Designing a minibinder for a Bdellovibrio cyclic nucleotide-binding domain

How does a small helical protein hold a surface that is partly oily and partly charged? This site, on a cyclic nucleotide-binding domain-containing protein from an unclassified Bdellovibrio, offers helices rich in leucine and aromatic side chains, bordered by strands and loops bearing acidic groups. A binder must cover the hydrocarbon without stranding charges away from water or a partner.

Target sequence: MSALEQLHKQEYKAGEFIFFQGDVEKHFYIIETGTVKICTMDRAGKEVEINRIADGESFGEFALLDNAPRSASAKCVTDVVVVRVSEDGFQELLNDLPVWANCMLKSFVGRLKKIMDEQKDQQV

Starting binder, 78 residues in three helices: PSERERASYRIAFMLMVLRMLSESDVSEEDLENALILLAFVKELIPRAVPSSRERAERRARAIERRLRERLREVRRRS

The predicted pose of the binder on its target:
């Protein structure tokens, strides 16, 4: 449970999945190098790309915002290096911010969680 | 991770939160505060690893544009 475990670099090959739709895990990821696509399965069982993200961007942030299984899969388009961040690792990153920025970020995260909860109630 | 890498990760996370806010139904005050936080994020970008700075700047500009657009929409309706 060291701080280093909370900010662990992981490497993936093109075509590998970082996580699958339906997985229960509480990490988000920051891409150091490479490209990842966010995808889901349509009614015909065909992979549908929702979004594509690359160096310096993050994904999987819903694990910090709600307690639901992954709504989509994350698949590597290229070879990828990511930083895997737990909730504790996220708190460590925020500790170096000025108090006002830390508080504002936490307030925004709380607001986003409320909005997402409301949206899930409206998804039929 | 090095101090520059840690700074890069903080910036990536803050930009992600701000992007999500820009796409969400939030108050005028939230949009104004988001712009304040975004300005602070821009001041942090020089601390990031050099290879990530240009991308972070582009993301920040896109988010700022969206936040200001949303703010204008909210003010128009008030």
């Amino acid at each position: 449970m060291s701080a280093l475990e909370q900010l662990h670099k992981q490497e993936y090959k093109a075509g590998e999945f970082i996580f699958f739709q339906g997985d229960v895990e509480k990490h988000f990821y920051i891409i150091e190098t490479g490209t990842v696509k966010i995808c889901t399965m349509d009614r015909a069982g065909k992979e549908v790309e929702i979004n594509r993200i690359a160096d310096g961007e993050s994904f999987g942030e819903f694990a910090l915002l709600d307690n639901a299984p992954r709504s989509a899969s994350a698949k590597c388009v290229t070879d990828v290096v990511v930083v895997r961040v737990s909730e504790d690792g996220f708190q460590e990153l925020l500790n170096d911010l000025p108090v006002w920025a830390n508080c504002m970020l936490k307030s925004f995260v709380g607001r986003l969680k409320k909005i997402m909860d409301e949206q899930k109630d409206q998804q039929v | 991770p090095s101090e520059r890498e840690r700074a890069s990760y903080r910036i990536a996370f803050m930009l992600m939160v701000l992007r999500m806010l820009s796409e969400s139904d939030v108050s005028e005050e939230d949009l104004e505060n988001a712009l304040i936080l975004l300005a602070f994020v821009k001041e942090l970008i020089p601390r990031a690893v050099p290879s990530s700075r240009e991308r972070a700047e582009r993301r920040a500009r896109a988010i700022e544009r969206r936040l200001r657009e949303r703010l204008r929409e909210v003010r128009r309706r008030s």

All structures here are computed, and every effect on binding is a judgment of a modelled interface rather than a measurement. Each mutant carries substitutions in the binder and is compared with the working design, the best one so far.

1. What does F13L do in the binder's first helix? Prediction: it outperforms the starting design in silico. The phenylalanine lay against the target's Phe28, Phe90, Leu94 and Leu105, while leucine meets Phe28, Ile30 and Phe90. A smaller, still hydrophobic side chain may fit this aromatic patch more comfortably. The mutant becomes the working design.

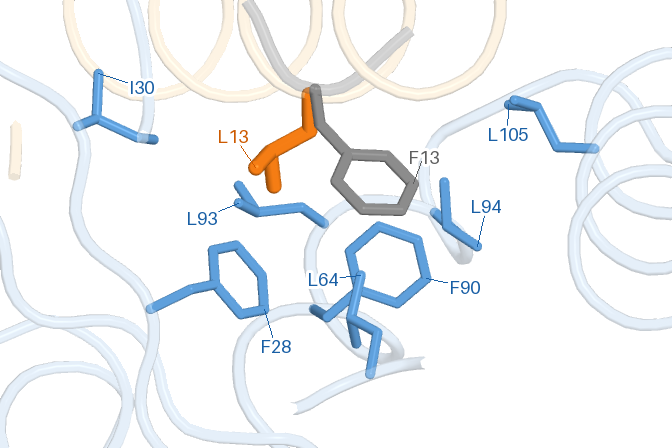
F13L near the target's Phe28, Ile30 and Phe90, with the old side chain gray, the new one orange and target residues blue. Each close-up shows one of several predicted models, with close polar atoms joined by dashes; only those that persist from model to model count as bonds in the text.

2. How does Y9R fare, a turn earlier in that helix? Prediction: the score is essentially unchanged. Tyrosine's hydrogen bond to the target's Glu32 becomes a salt bridge, and contact with Val83 and Leu93 remains. However, arginine gives up the target's Ile30 and sits near its positive Lys9, so gains and costs may cancel. The substitution is not adopted here.

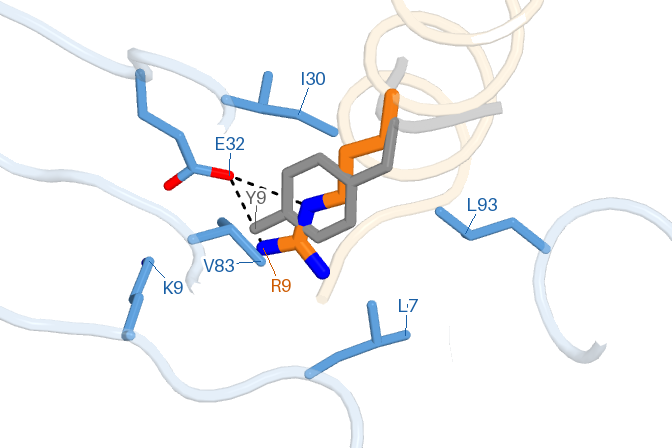
Y9R with the target's Lys9, Ile30, Glu32, Val83 and Leu93.

3. What follows from R10M+M20Y+L37K, spanning the first two helices? Prediction: the calculation strongly disfavors it, and the binder shifts position. Met10 lacks arginine's salt bridge to the target's Asp96, while Tyr20 hydrogen-bonds to the target's Glu61 but leaves Leu112. Leucine at 37 reached the target's Trp100, Ala101, Met104, Leu105 and Phe108; lysine keeps only Trp100. A charge on that oily surface is a plausible cost, though no substitution is isolated.

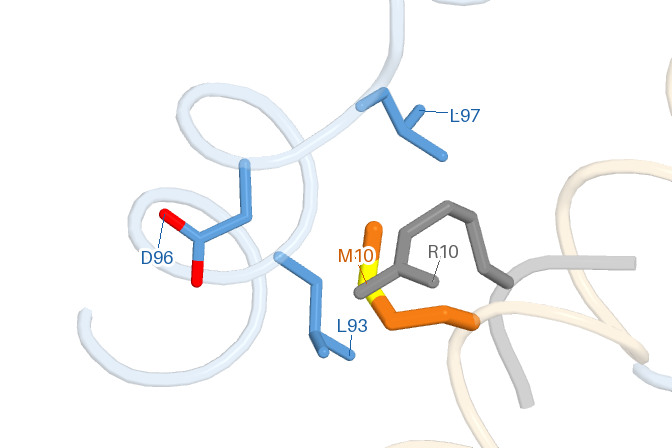
R10M beside the target's Leu93, Asp96 and Leu97.

4. And S24L+N33Y+F40V, in the first loop and second helix? Prediction: it is inferior by the score. Leu24 settles against the target's Leu112, which serine only grazed. Tyr33 keeps the target's Met104 but loses Phe108, and Val40 keeps Trp100 without reaching Pro98 or Ala101. The lost coverage along the second helix may outweigh the gain in the loop.

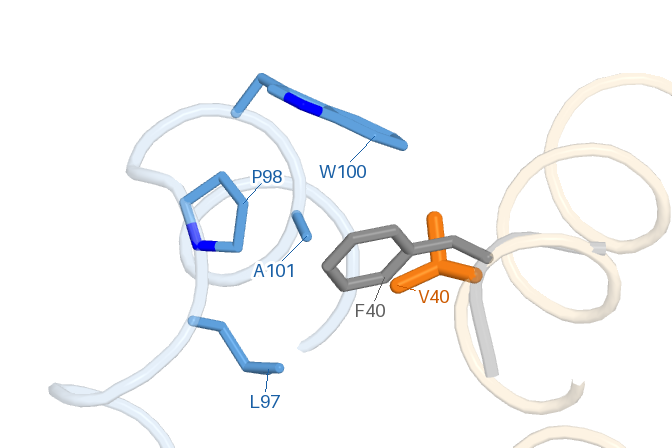
F40V near the target's Pro98, Trp100 and Ala101.

5. What about L13F+M14F+L21I, all in the first helix? Prediction: this mutant underperforms in silico. Phe13 spreads to the target's Leu64, Leu105 and Val109, Phe14 adds Leu94, and Ile21 retains leucine's partners. Elsewhere, the binder's Leu37 loses the target's Trp100. Undoing the earlier substitution at 13 is a reasonable suspect, and touching more residues need not mean fitting better.

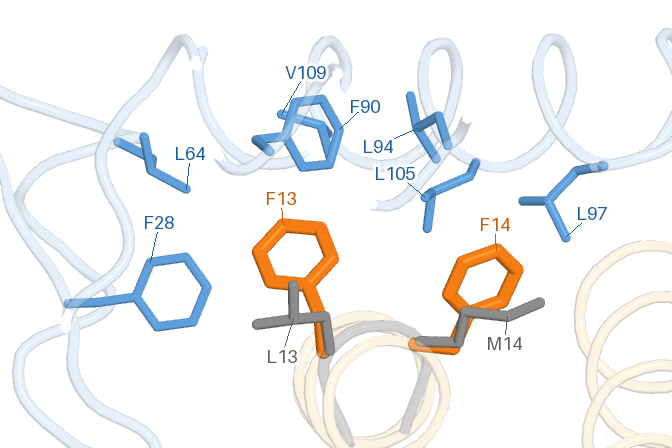
L13F and M14F among the target's Phe28, Phe90, Leu94, Leu97 and Leu105.

6. How does M20W+F40Q+L44N compare, across the first two helices? Prediction: the calculation disfavors it. Trp20 adds the target's Phe62 and Leu65 to methionine's partners, Glu61 and Leu112. Gln40 retains only the target's Trp100, and Asn44 loses leucine's faint touch on Leu97. Polar amides probably cover this hydrophobic end of the site poorly, although the bulky tryptophan could also contribute.

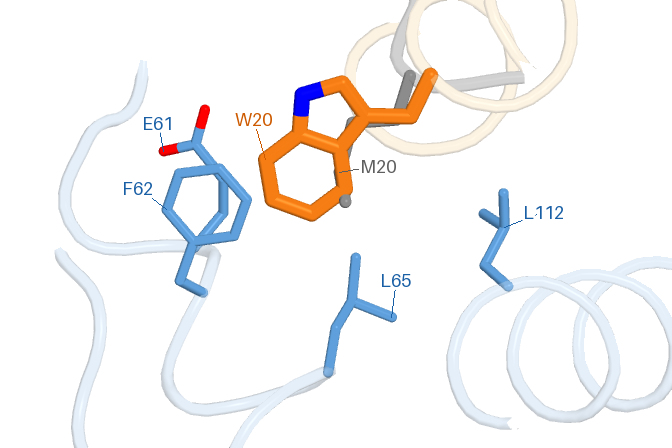
M20W with the target's Glu61, Phe62, Leu65 and Leu112.

7. What happens with Y9R+S51R+S52V, in the first and third helices? Prediction: it is superior by the score. Arg9 again pairs with the target's Glu32. Neither serine made steady contact, but Arg51 now forms a salt bridge with the target's Asp55, hydrogen-bonds to the Glu32 backbone and touches Thr33, while Val52 rests against Asp55 and Gly56. Since Y9R alone was neutral, the gain probably depends on the third-helix pair, whose shares cannot be separated. All three substitutions enter the working design.

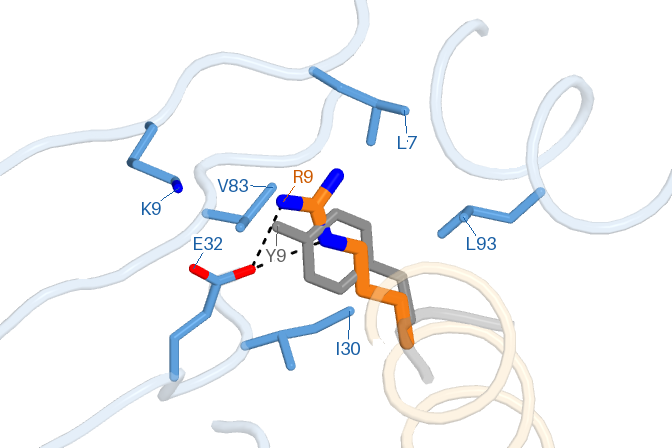
Y9R with the target's Lys9, Glu32, Val83 and Leu93.

8. What comes of R9K+N33Q+R59S, one substitution in each helix? Prediction: it underperforms the new working design in silico. Lys9 preserves the salt bridge to the target's Glu32, and Gln33 still meets Met104 and Phe108. Ser59, however, loses arginine's salt bridge to the target's Glu57 and its hydrogen bond to the Gly56 backbone. That loss on the acidic border is the likeliest explanation.

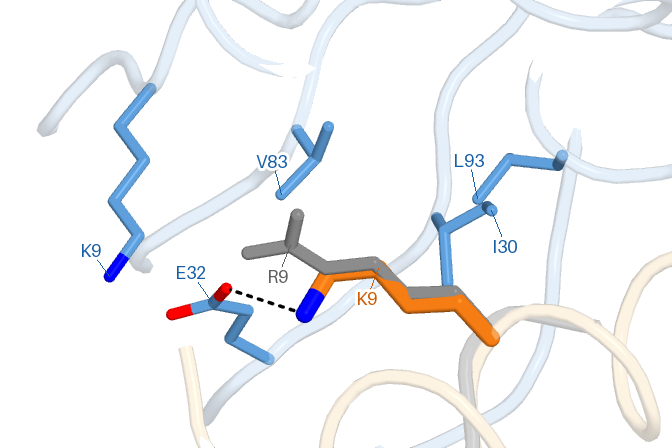
R9K beside the target's Ile30, Glu32 and Val83.

9. Does V26T, in the loop after the first helix, matter? Prediction: the calculation is indifferent. Valine only skims the target's Arg111 and Ile115, and the similarly shaped threonine skims Arg111. Such a peripheral position seems to tolerate a hydroxyl. Valine stays.

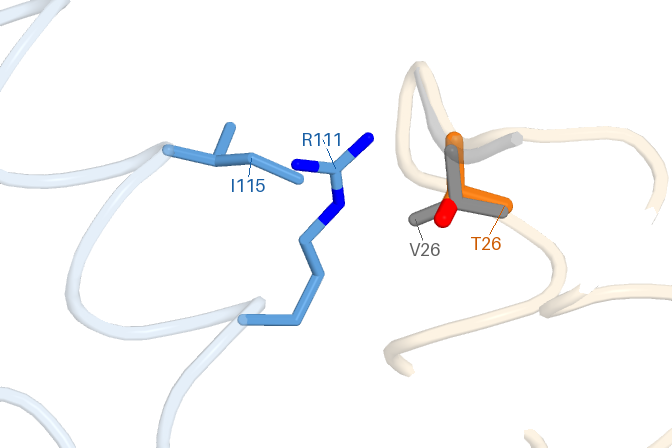
V26T near the target's Arg111 and Ile115.

10. How is S24F+A34I+L37Y received, in the first loop and second helix? Prediction: it is far inferior by the score. Phe24 gains the target's Leu112, Ile115, Met116 and Gln119, and Ile34 meets Phe108 as alanine did. Tyr37 touches the target's Met104 and Phe108 but abandons Trp100, Ala101 and Leu105. Larger side chains may keep the second helix from seating properly, whatever the loop gains.

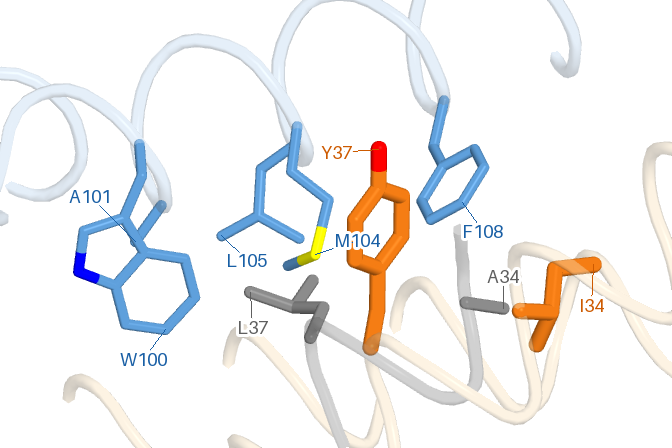
L37Y and A34I with the target's Trp100, Ala101, Met104, Leu105 and Phe108.

11. What does I36V change in the second helix? Prediction: the mutant holds level in silico. Both branched side chains lean on the target's Trp100, so isoleucine's extra carbon appears to add little. The working design keeps isoleucine.

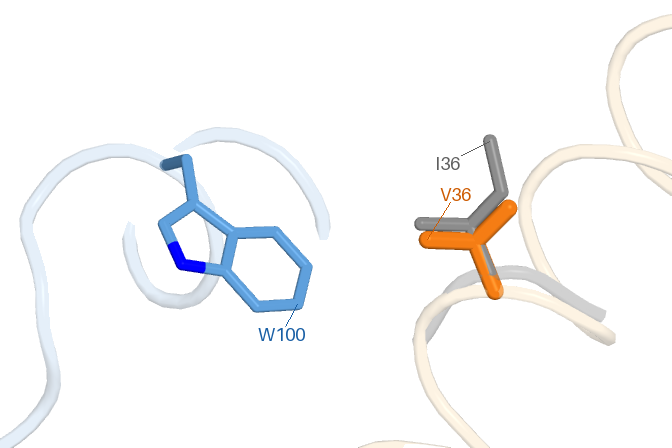
I36V beside the target's Trp100.

12. What does M14F do alone in the first helix? Prediction: it is neither favored nor disfavored by the calculation. The ring keeps methionine's contacts with the target's Leu97 and Leu105 and adds Leu94. Meanwhile, the binder's Arg10 trades its salt bridge with the target's Asp96 for a hydrogen bond to the Asn95 backbone. There seems to be room for a ring but no net reward, and methionine remains.

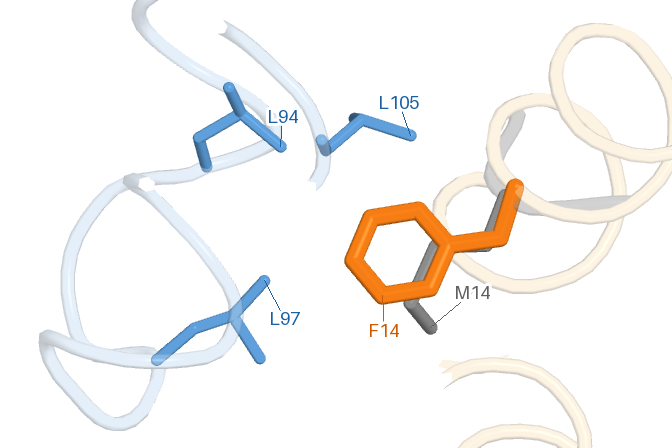
M14F with the target's Leu94, Leu97 and Leu105.

13. Where does R6I+R51G+R55H lead, in the first and third helices? Prediction: the calculation disfavors the mutant. Position 6 has no steady contact before or after. Gly51 and His55 merely brush the target, losing the arginines' salt bridges to its Asp55 and Glu57 along with their hydrogen bonds to its backbone. This suggests that the acidic border suits long, positive side chains, though glycine may also loosen the helix.

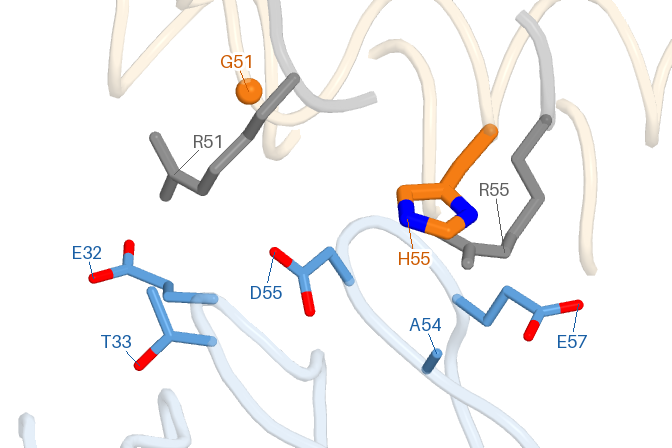
R55H and R51G near the target's Glu32, Asp55 and Glu57.

14. What is the effect of D30E+L37W+R55Y, in the second and third helices? Prediction: it underperforms badly in silico. Glu30 maintains the salt bridge to the target's Arg111. Trp37 keeps leucine's partners, adds the target's Met104 and hydrogen-bonds to the Ala101 backbone, while Tyr55 forfeits the salt bridge to Glu57. The binder's Ala34 also loses the target's Phe108. Crowding and the missing charge may both matter, but the contacts do not fully explain so large a drop.

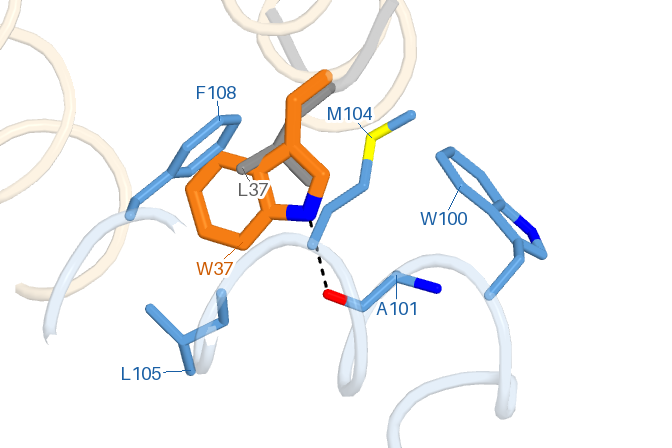
L37W among the target's Trp100, Ala101, Met104, Leu105 and Phe108.

15. How does L13D+V17A+F40I turn out, in the first two helices? Prediction: it is heavily disfavored by the calculation, which finds no reliable placement for the binder. New contacts therefore cannot be described. Previously, Leu13 met the target's Phe28, Phe90, Leu93 and Leu94, Val17 met Leu105, Phe108 and Val109, and Phe40 covered Pro98, Trp100 and Ala101. Burying a carboxylate while shrinking other hydrophobic side chains would be expected to weaken binding.

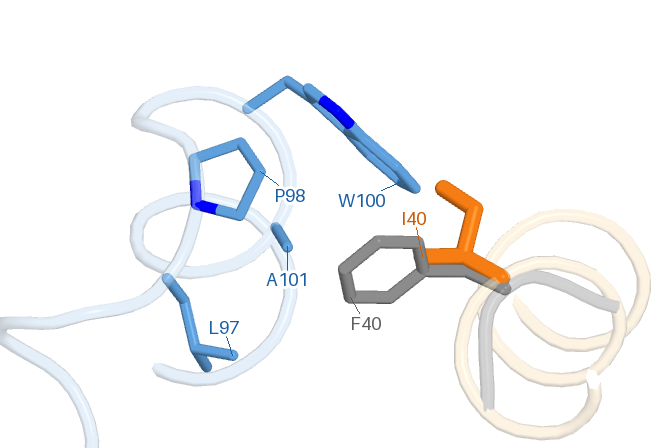
F40I, with the mutant laid onto the earlier design's pose, near the target's Pro98, Trp100 and Ala101.

16. What does R9D do in the first helix? Prediction: it is inferior by the score. Aspartate touches the target's Ile30 and Leu93, but replaces the salt bridge to Glu32 with two negative charges side by side. Since neutral tyrosine did about as well as arginine, repulsion is a better explanation than a strict need for positive charge.

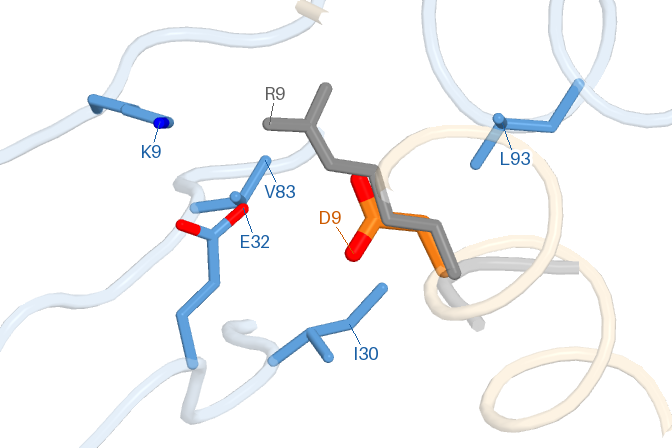
R9D with the target's Ile30, Glu32 and Leu93.

17. And R10A+M14A+V17I, along the first helix? Prediction: it ties with the working design in silico. Ala10 keeps only the target's Leu97 and Ala14 only Leu105, while Ile17 extends to Phe90. The binder's Arg6 takes over the salt bridge to the target's Asp96. These gains may offset the trimming, or the long side chains at 10 and 14 may contribute little. Nothing is carried forward.

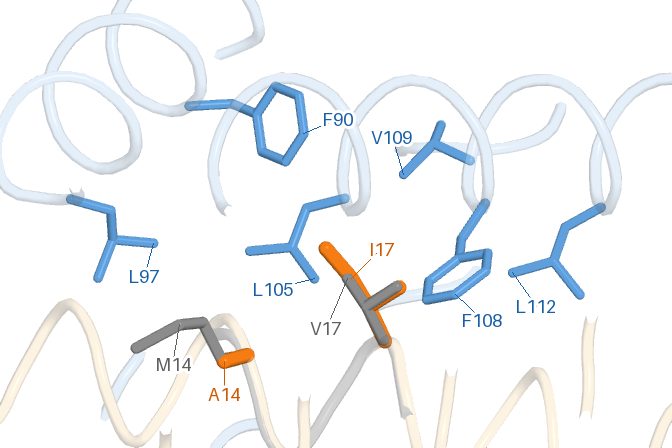
V17I and M14A near the target's Phe90, Leu97, Leu105, Phe108 and Val109.

18. What results from L21Q+D30G+F40S, in the first two helices? Prediction: the score marks it as far inferior. Gln21 retains the target's Phe108 but loses Leu112, Gly30 gives up the salt bridge to Arg111, and Ser40 keeps only Trp100. The decline may reflect hydrophobic cover and a charge pair disappearing together.

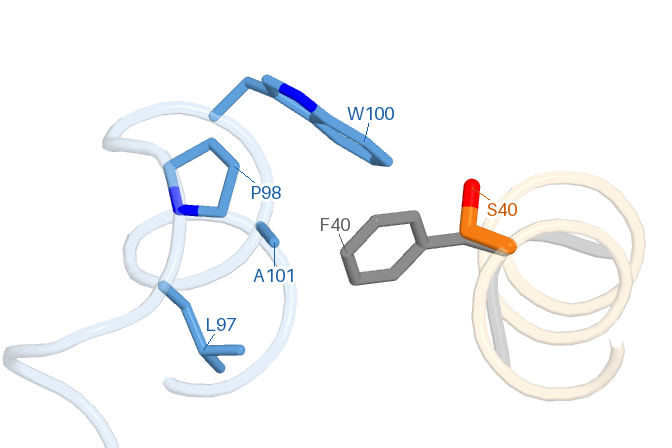
F40S beside the target's Pro98, Trp100 and Ala101.

19. What about N33T in the second helix? Prediction: the calculation sees no clear difference. Threonine meets the target's Met104 and Phe108 just as asparagine does, although the binder's Ile36 slips off Trp100. Either small polar side chain appears adequate, and asparagine is retained.

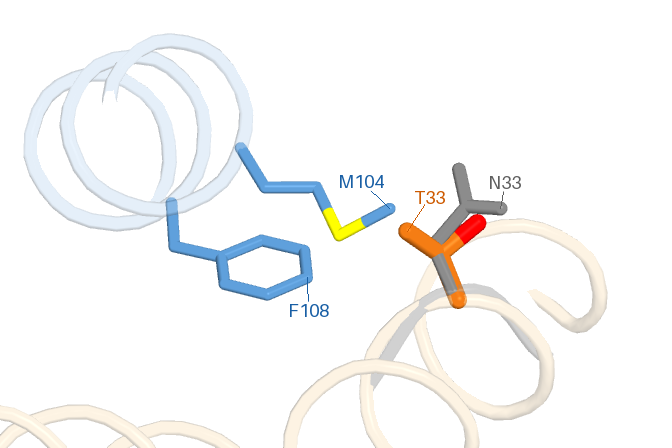
N33T with the target's Met104 and Phe108.

The best design overall is mutant 7, which carries Y9R+F13L+S51R+S52V relative to the start. It far outperforms the starting design in silico, and its predicted interface is confident.

Final sequence: PSERERASRRIALMLMVLRMLSESDVSEEDLENALILLAFVKELIPRAVPRVRERAERRARAIERRLRERLREVRRRS

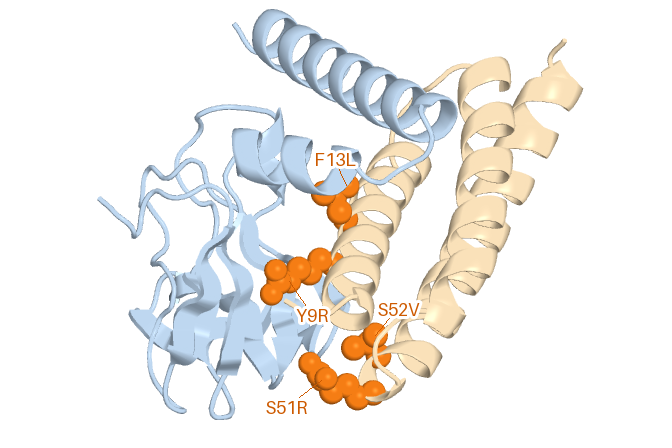
The whole final complex, with the target pale blue, the binder pale orange and side chains that differ from the start as orange spheres.

What, then, does this target want? The predictions favor a close-fitting hydrophobic center. At binder position 13, facing the target's Phe28 and Phe90, they prefer leucine to phenylalanine. The binder's Val17, Met20 and Leu21 cover the stretch from the target's Leu105 to Leu112, while its Leu37 and Phe40 cover the surface around Trp100 and Ala101. Every mutant that replaces Leu37 or Phe40 fares worse, though always with other substitutions present.

Around that center, the predictions favor complementary charge. Binder arginines at 51, 55 and 59 address the target's Asp55 and Glu57, with Val52 alongside, and the binder's Asp30 pairs with the target's Arg111. Binder position 9 accepts tyrosine or arginine as a partner for the target's Glu32. Positions 14, 26, 33 and 36 tolerate conservative changes.

The predictions argue against an acid at binder position 9. With less certainty, because the substitutions came in groups, they also disfavor charges in the hydrophobic center, bulky rings at 37, smaller or polar side chains at 40, and removing the third helix's contacting arginines.